# Substitutions in a minibinder against L-fuculose-phosphate aldolase

The target is a bacterial L-fuculose-phosphate aldolase.

Target sequence: MDIAKEMIQTGVSMVKSGLVKGTWGNISIRHGENMWITPSGIAYGDLTPEDIAVVEIITGKQVGGRQKPSSEIPLHLIIYQNLEEVHSIVHTHSIYASAFAAMQEEIPCYTEDHAQIIGGSIPVAKYAFPGTTALAENVLRIFRRDRYAGLMAKHGLVTIGRSLREAWTAAEIAEKSAQVASVIRGMGKNPKPIEEEEIAQMRKIYLESYSKEIIKF

Starting binder: NEEEFRRRKQAYDQRLEALFDELVALQRSGKPVSKDLRRQIRETSERLAEVEIEQAEARKARRR

The two are predicted to dock like this:
């Protein structure tokens, strides 16, 4: 298992697809009692596995890696500490999601891929200064109900998943959903989103199907 | 009926909000968040989703 290599490869893919610009954003993976998290200020294409920080989840103490972890470590820690099924977190500053974060407006669920991969709407966490425990708490509240994406006011997008691939896919779908919502608004329309009850049904099917395929192999 | 579903969902949502307020208060005070509190949050969220699914299924049955 080469967690650091997987993280770097995913980060490079996010830059190539436009989800991440330059050195902004961060990724983490939980394994056992530790998380692997990207450092601040180094482009994904320039990272080596030794640059990835390893941090004990319970204590927040760095136990590996030669670089300091991202300054947004409180966000990652509180999620892992309180949501045991979360195994990866992706944070991006992608353009369309950032627009909704700036407007402090949720991204509605207009499409079935959103309903399946993310769940309900993508709400905006109450504003707090970046890197603070207060921001981390506000984001955690978003995840009190099952969903894989949330916005941080005037900052960006955070997604979670049962794996890095799932959290990354949620980030791609969140950005697409923000773009879809932007296009709809540009048309001067405000259609009804998918009803929460139908979302719950689609979400259950996705969560059960994904688990069966991974586990039963 | 739809009104009964709405009331059940609202009750679970209010309980979930209250449980999460307790969790955040403990986090802010530096006190441990118990496994029982986390379990109650997870279970309440799951029960809310179950009501939503039941409602979707009831709506399908009415369309026939």
């Amino acid at each position: 298992m080469d967690i650091a290599k997987e993280m770097i490869q995913t980060g490079v893919s996010m830059v190539k697809s436009g989800l991440v610009k330059g050195t902004w954003g961060n990724i983490s993976i939980r394994h056992g009692e530790n998380m692997w998290i990207t450092p601040s200020g180094i482009a994904y294409g320039d990272l080596t596995p030794e640059d990835i920080a390893v941090v004990e989840i319970i204590t927040g103490k760095q136990v590996g890696g030669r670089q300091k972890p991202s300054s947004e470590i409180p966000l990652h820690l509180i999620i892992y500490q309180n949501l045991e099924e979360v195994h990866s977190i992706v944070h991006t500053h992608s353009i369309y999601a950032s627009a909704f974060a700036a407007m402090q407006e949720e991204i509605p669920c207009y499409t079935e891929d959103h309903a399946q991969i993310i769940g309900g709407s993508i709400p905006v966490a109450k504003y707090a200064f970046p890197g603070t425990t207060a921001l981390a708490e506000n984001v955690l509240r978003i995840f009190r109900r099952d969903r894989y994406a949330g916005l941080m006011a005037k900052h960006g997008l955070v997604t979670i998943g049962r794996s890095l691939r799932e959290a990354w896919t949620a980030a791609e779908i969140a950005e697409k959903s923000a773009q879809v919502a932007s296009v709809i608004r540009g048309m001067g329309k405000n259609p009804k989103p998918i009803e929460e009850e139908e979302i719950a049904q689609m979400r259950k099917i996705y969560l059960e199907s994904y688990s069966k395929e991974i586990i039963k192999f | 009926n739809e009104e009964e579903f709405r009331r059940r969902k609202q009750a679970y949502d209010q309980r979930l909000e209250a449980l999460f307020d307790e969790l955040v208060a403990l986090q802010r005070s530096g006190k441990p968040v118990s496994k029982d509190l986390r379990r109650q949050i997870r279970e309440t969220s799951e029960r809310l989703a179950e009501v939503e699914i039941e409602q979707a299924e009831a709506r399908k049955a009415r369309r026939r």

Every structure and binding effect described here was computed, and none was measured.

## Trial 1

R38Q, R59K and K60Y, all in the binder's second helix, ranked far lower than the starting design. The variant had no reliable modelled pose, so only the old contacts could be read. R38 had hydrogen-bonded to the target's Q81 backbone and N82, R59 had formed a salt bridge with target E197, and K60 had hydrogen-bonded to target Q201. Glutamine is shorter than arginine and has fewer hydrogen-bond donors, which may have mattered at 38, but no single substitution could be blamed.

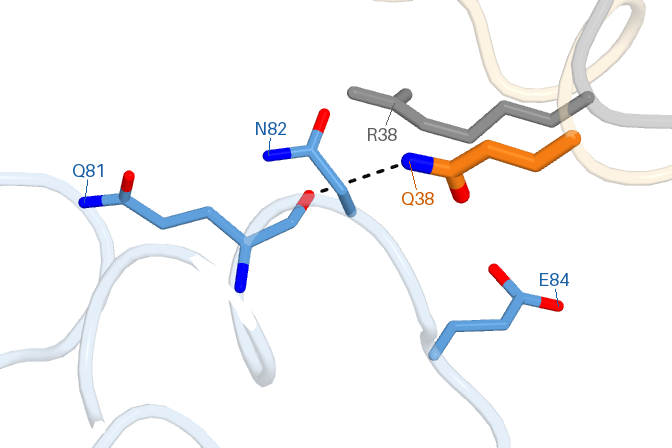
R38Q near target Q81, N82 and E84, with the old side chain gray, the new one orange and target residues blue. Here and below, any dashes link polar atoms that lie close in one sampled model; only those that persist from model to model count as bonds in the text.

## Trial 2

With E52L alone, in the second helix, predicted affinity rose. E52 had formed a salt bridge with target R145, but it also sat close to the like charge of target E196. Leucine packed against the target's E196, E197 and A200. It probably helped by removing repulsion and covering the nonpolar parts of those side chains.

Elsewhere, binder D13 took over the salt bridge to R145, and binder K9 gained one to E196, although binder L16 lost its packing on target R144 and R145. This variant became the current lead.

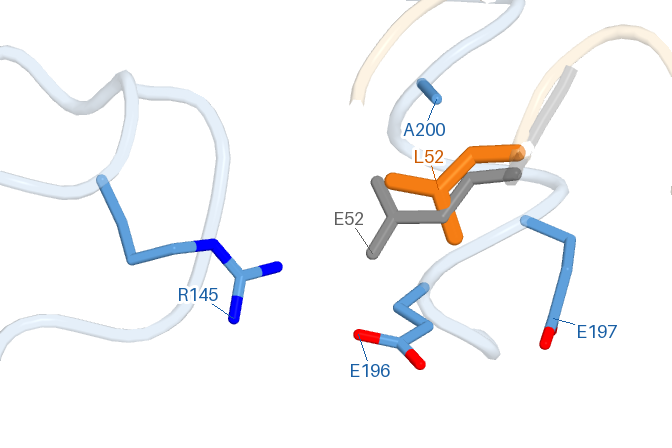
E52L with target R145, E196, E197 and A200.

## Trial 3

The combination D13W, R28K and A56V was predicted to be severely damaging, and it could not be placed confidently on the target. In the current lead, D13 and R28 of the first helix paired with target R145 and E137, respectively, while A56 lay against target E197 and Q201. Tryptophan cannot replace an acid in a salt bridge, and a branched valine may have crowded the space alanine occupied. Both explanations remained conjecture.

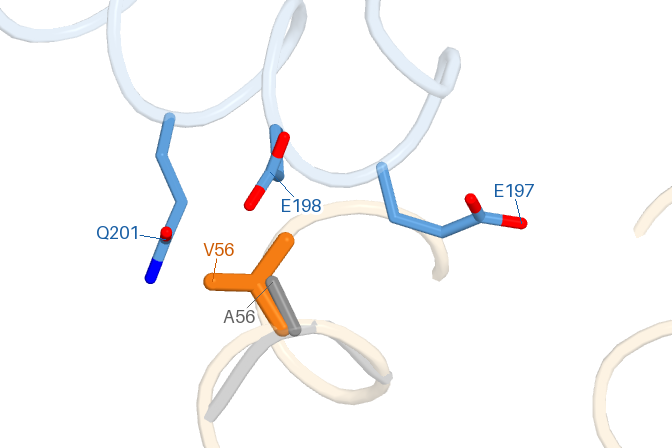
A56V laid onto the earlier design's pose, with target E197, E198 and Q201.

## Trial 4

F20W and V24F in the first helix, together with K60Q in the second, ranked higher than the current lead. Tryptophan at 20 kept phenylalanine's packing on target L140 and R144 and reached L83 in place of F143. Valine at 24 had touched target E137 and R141, and phenylalanine extended this to L140 and R144. Q60 hydrogen-bonded to target Q201, as lysine had.

The larger rings plausibly covered more of the target's leucines and the hydrocarbon stems of its arginines, though their contribution was not separated from that of K60Q. The gain came despite the loss of binder D21's salt bridge to R141. All three substitutions joined E52L in the current lead.

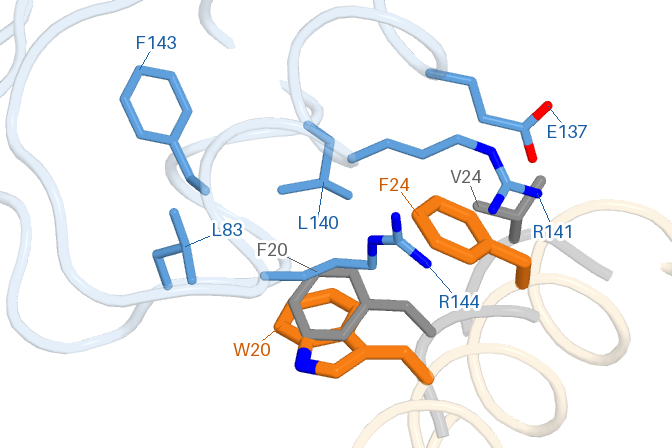
F20W and V24F among target L83, E137, L140, R141, F143 and R144.

## Trial 5

Predicted affinity fell sharply with L23F, L52Y and I53N, and no dependable pose emerged. L23 had only grazed target N82, but L52 and I53 had formed a nonpolar patch against the target helix running from E196 to K204. I53 in particular had rested on A200, Q201 and K204. A small, polar asparagine would be expected to cover that surface poorly, although either new ring could also have contributed.

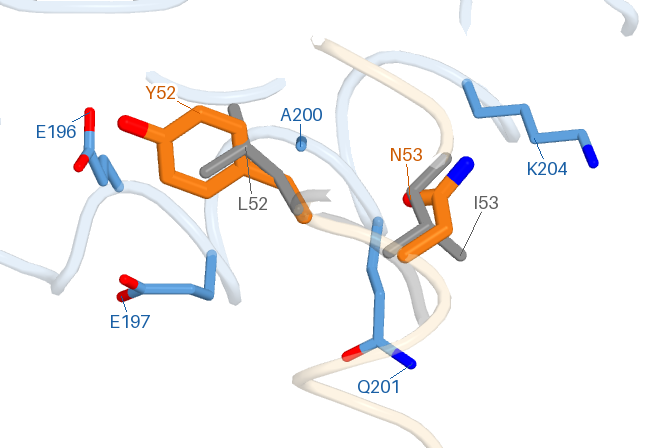
L52Y and I53N laid onto the earlier design's pose, beside target E196, E197, A200, Q201 and K204.

## Trial 6

A variant carrying D13Q, Q55R and Q60N ranked lower than the current lead. Neutral Q13 gave up the salt bridge to target R145, and the shorter N60 no longer hydrogen-bonded to target Q201. R55 added a salt bridge to target E197, and binder R42 and R59 gained bridges to target E84 and E198. These new charge pairs apparently did not make up for what was lost.

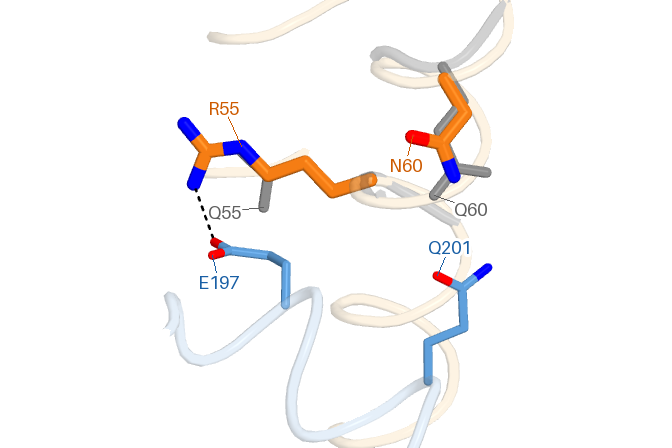
Q55R and Q60N with target E197 and Q201.

## Trial 7

D13N, L52V and E57A together were predicted to be highly damaging. The modelled complex was too uncertain to show new contacts. Asparagine removed the charge that had paired D13 with target R145, and valine offered less reach toward target E196, E197 and A200 than leucine. E57 had made little contact with target Q201, so the other substitutions seemed the likelier causes.

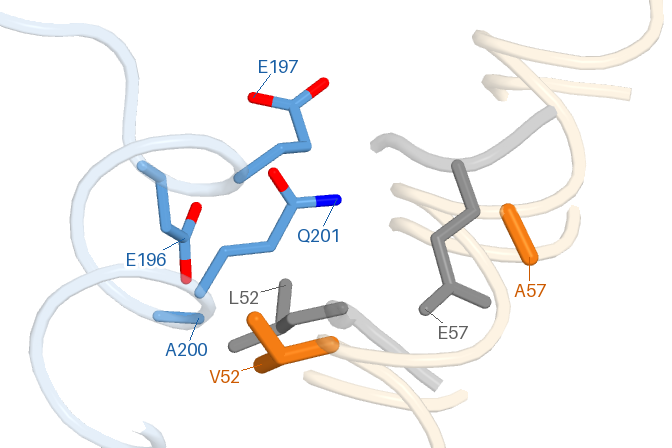
L52V and E57A near target E196, E197, A200 and Q201.

## Trial 8

When R28Y, L48M and L52Y were combined, predicted affinity fell. Y28 replaced arginine's salt bridge to target E137 with a hydrogen bond and packing. M48, like leucine, hardly reached target R145. Y52 hydrogen-bonded to target E196 but no longer packed on A200, and binder K9 lost its salt bridge to E196. The new hydrogen bonds may have been poor compensation for the lost charge pairs and nonpolar contact.

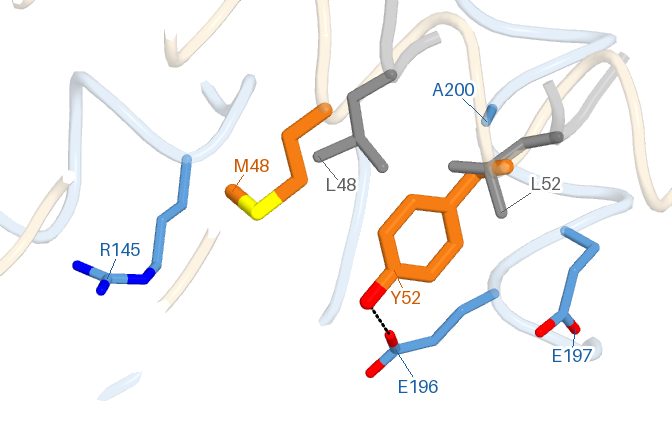
L52Y and L48M with target R145, E196, E197 and A200.

## Trial 9

D13E, L16A and E17D, all in the first helix, ranked below the current lead. Although E13 kept the negative charge, it only packed on target R145 and came near the like charge of target E196. A16 lost most of leucine's contact with R145. D17 kept the salt bridge to target R144 and added one to R145, while binder F24 lost its packing on R144. Side-chain length appeared to matter here as well as charge.

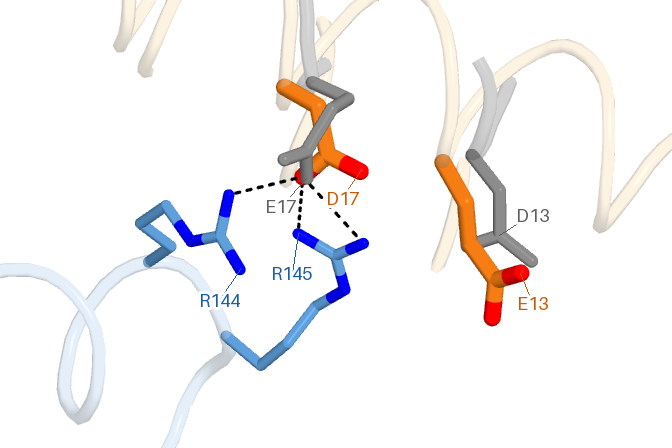
E17D and D13E beside target R144 and R145.

## Trial 10

The set Q55E, E57D and R59N was predicted to be damaging. E55 still packed on target E197 but now placed a negative charge beside it, and N59 offered E197 a hydrogen bond where arginine had made a salt bridge. D57 gained a hydrogen bond to target Q201. The likeliest reading was that this part of the binder had become too negative for the acidic surface opposite.

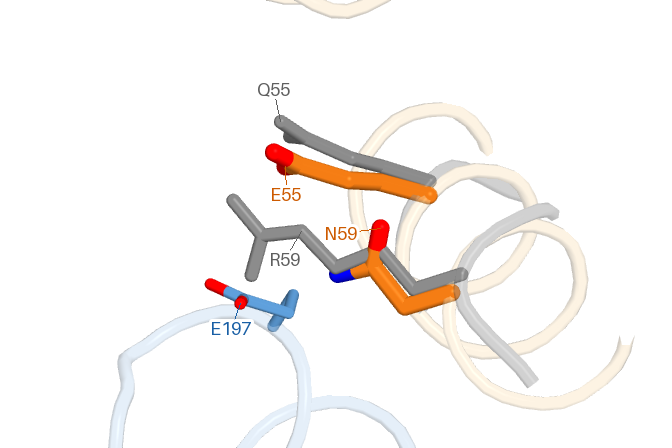
Q55E and R59N around target E197.

## Trial 11

W20F, A49D and Q55E lowered predicted affinity steeply. Phenylalanine at 20 still packed on target L140 and R144 but lost tryptophan's contact with L83. A49 had only brushed target A200, and D49 made marginal contact with target D146. E55 again sat next to the like charge of target E197. Binder L16 and F24 also lost packing on target R145 and R144, respectively. Reduced packing and added negative charge could both have contributed, though the contacts did not clearly explain the size of the drop.

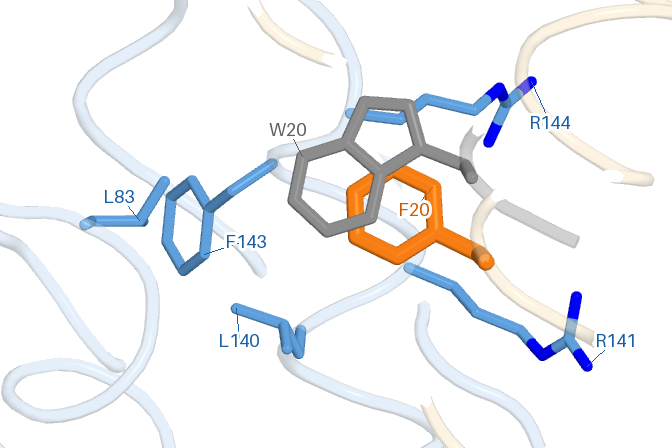
W20F with target L83, L140, R141, F143 and R144.

## Trial 12

E17D, F24L and L52F were predicted to be tolerated, ranking about level with the current lead, which was retained. D17 preserved the salt bridge to target R144. L24 kept contact with target E137 and R141 but lost L140 and R144. F52 retained all of leucine's partners, including target A200, and added R145. Gains and losses may have cancelled, so the tie did not show that each substitution was neutral.

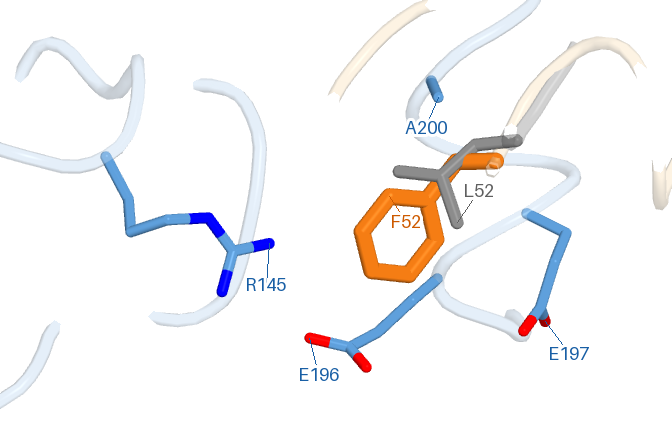
L52F against target R145, E196, E197 and A200.

## Trial 13

R38M on its own ranked far lower than the current lead. Arginine had hydrogen-bonded to the backbone of target Q81 and N82 and to the N82 side chain. Methionine merely packed on N82, and binder F24 lost its contact with target R144. Methionine is long and flexible but has no side-chain donors, so the result pointed to arginine's hydrogen bonds as an anchor. It also offered a possible explanation for trial 1, which included R38Q.

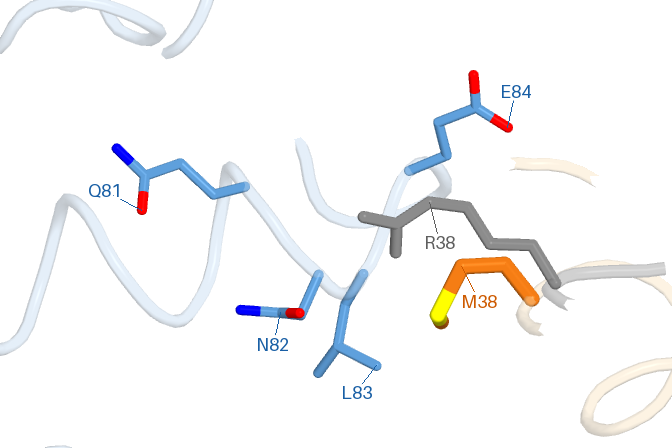
R38M beside target Q81, N82, L83 and E84.

## Trial 14

Predicted affinity was essentially unchanged by Q55V, and the substitution was not carried forward. Valine packed on target E197 just as glutamine had, suggesting that the amide added little at this position.

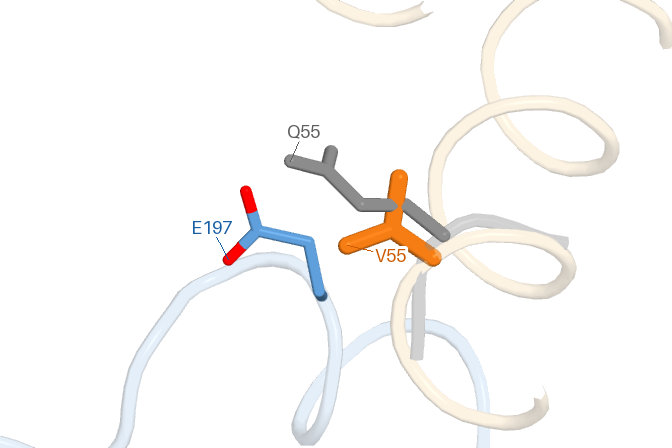
Q55V next to target E197.

## Trial 15

The single substitution L52R was predicted to be damaging. Arginine formed a salt bridge with target E196 and still packed on E197 and A200, so the contacts alone did not explain the fall. One possibility was that removing water from a charged group cost more than the bridge returned. That would also fit leucine outranking glutamate here in trial 2.

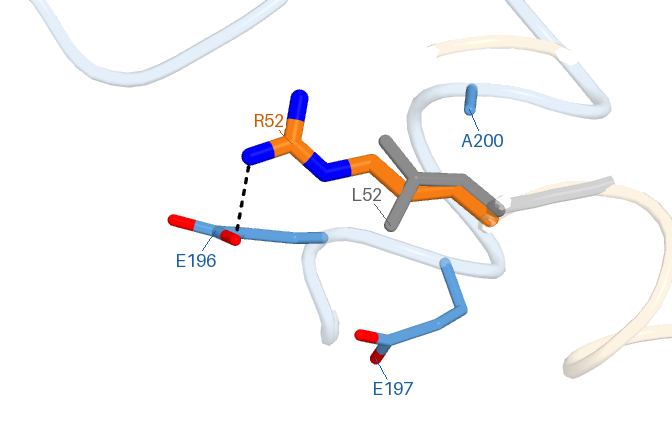
L52R with target E196, E197 and A200.

## The final design and what the target wants

The best design came from trial 4. It carried F20W, V24F, E52L and K60Q, ranked higher than the start and had a confidently predicted interface.

Final binder: NEEEFRRRKQAYDQRLEALWDELFALQRSGKPVSKDLRRQIRETSERLAEVLIEQAEARQARRR

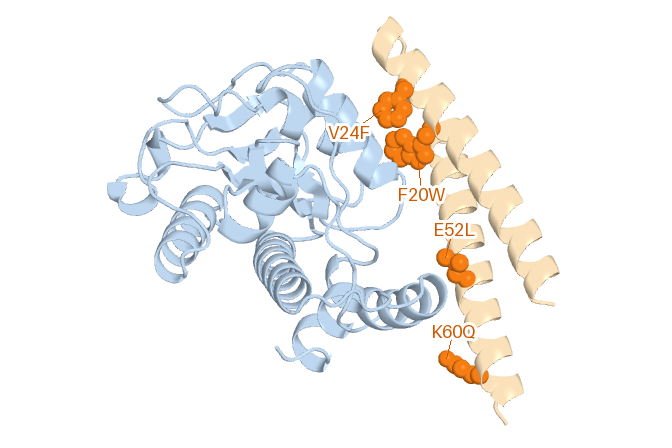
The final complex, with the target pale blue, the binder pale orange and side chains that differ from the start as orange spheres.

The predictions favor a hydrogen-bonding arginine at binder position 38, facing target Q81 and N82, and a nonpolar side chain at 52, over target E196, E197 and A200. These preferences have the most direct support, from single substitutions. Leucine did best at 52, and phenylalanine was tolerated in one combination.

Evidence from combined substitutions favors large rings at binder 20 and 24, covering target L83, L140 and the stems of R141 and R144, although leucine at 24 appeared in a tie. It also supports keeping binder L16, I53 and the small A56 for packing, and a side chain at 60 long enough to hydrogen-bond to target Q201. Around these, the models favor complementary charges: binder D13 and an acid at 17 for target R145 and R144, and binder K9, R28 and R59 for target E196, E137 and E197. Position 55 accepts either glutamine or valine.

The predictions argue against removing the donors at 38, putting either charge at 52 or, less certainly, adding acids beside target E197. An extra salt bridge is not enough to justify a substitution, since several variants gained one and still ranked lower.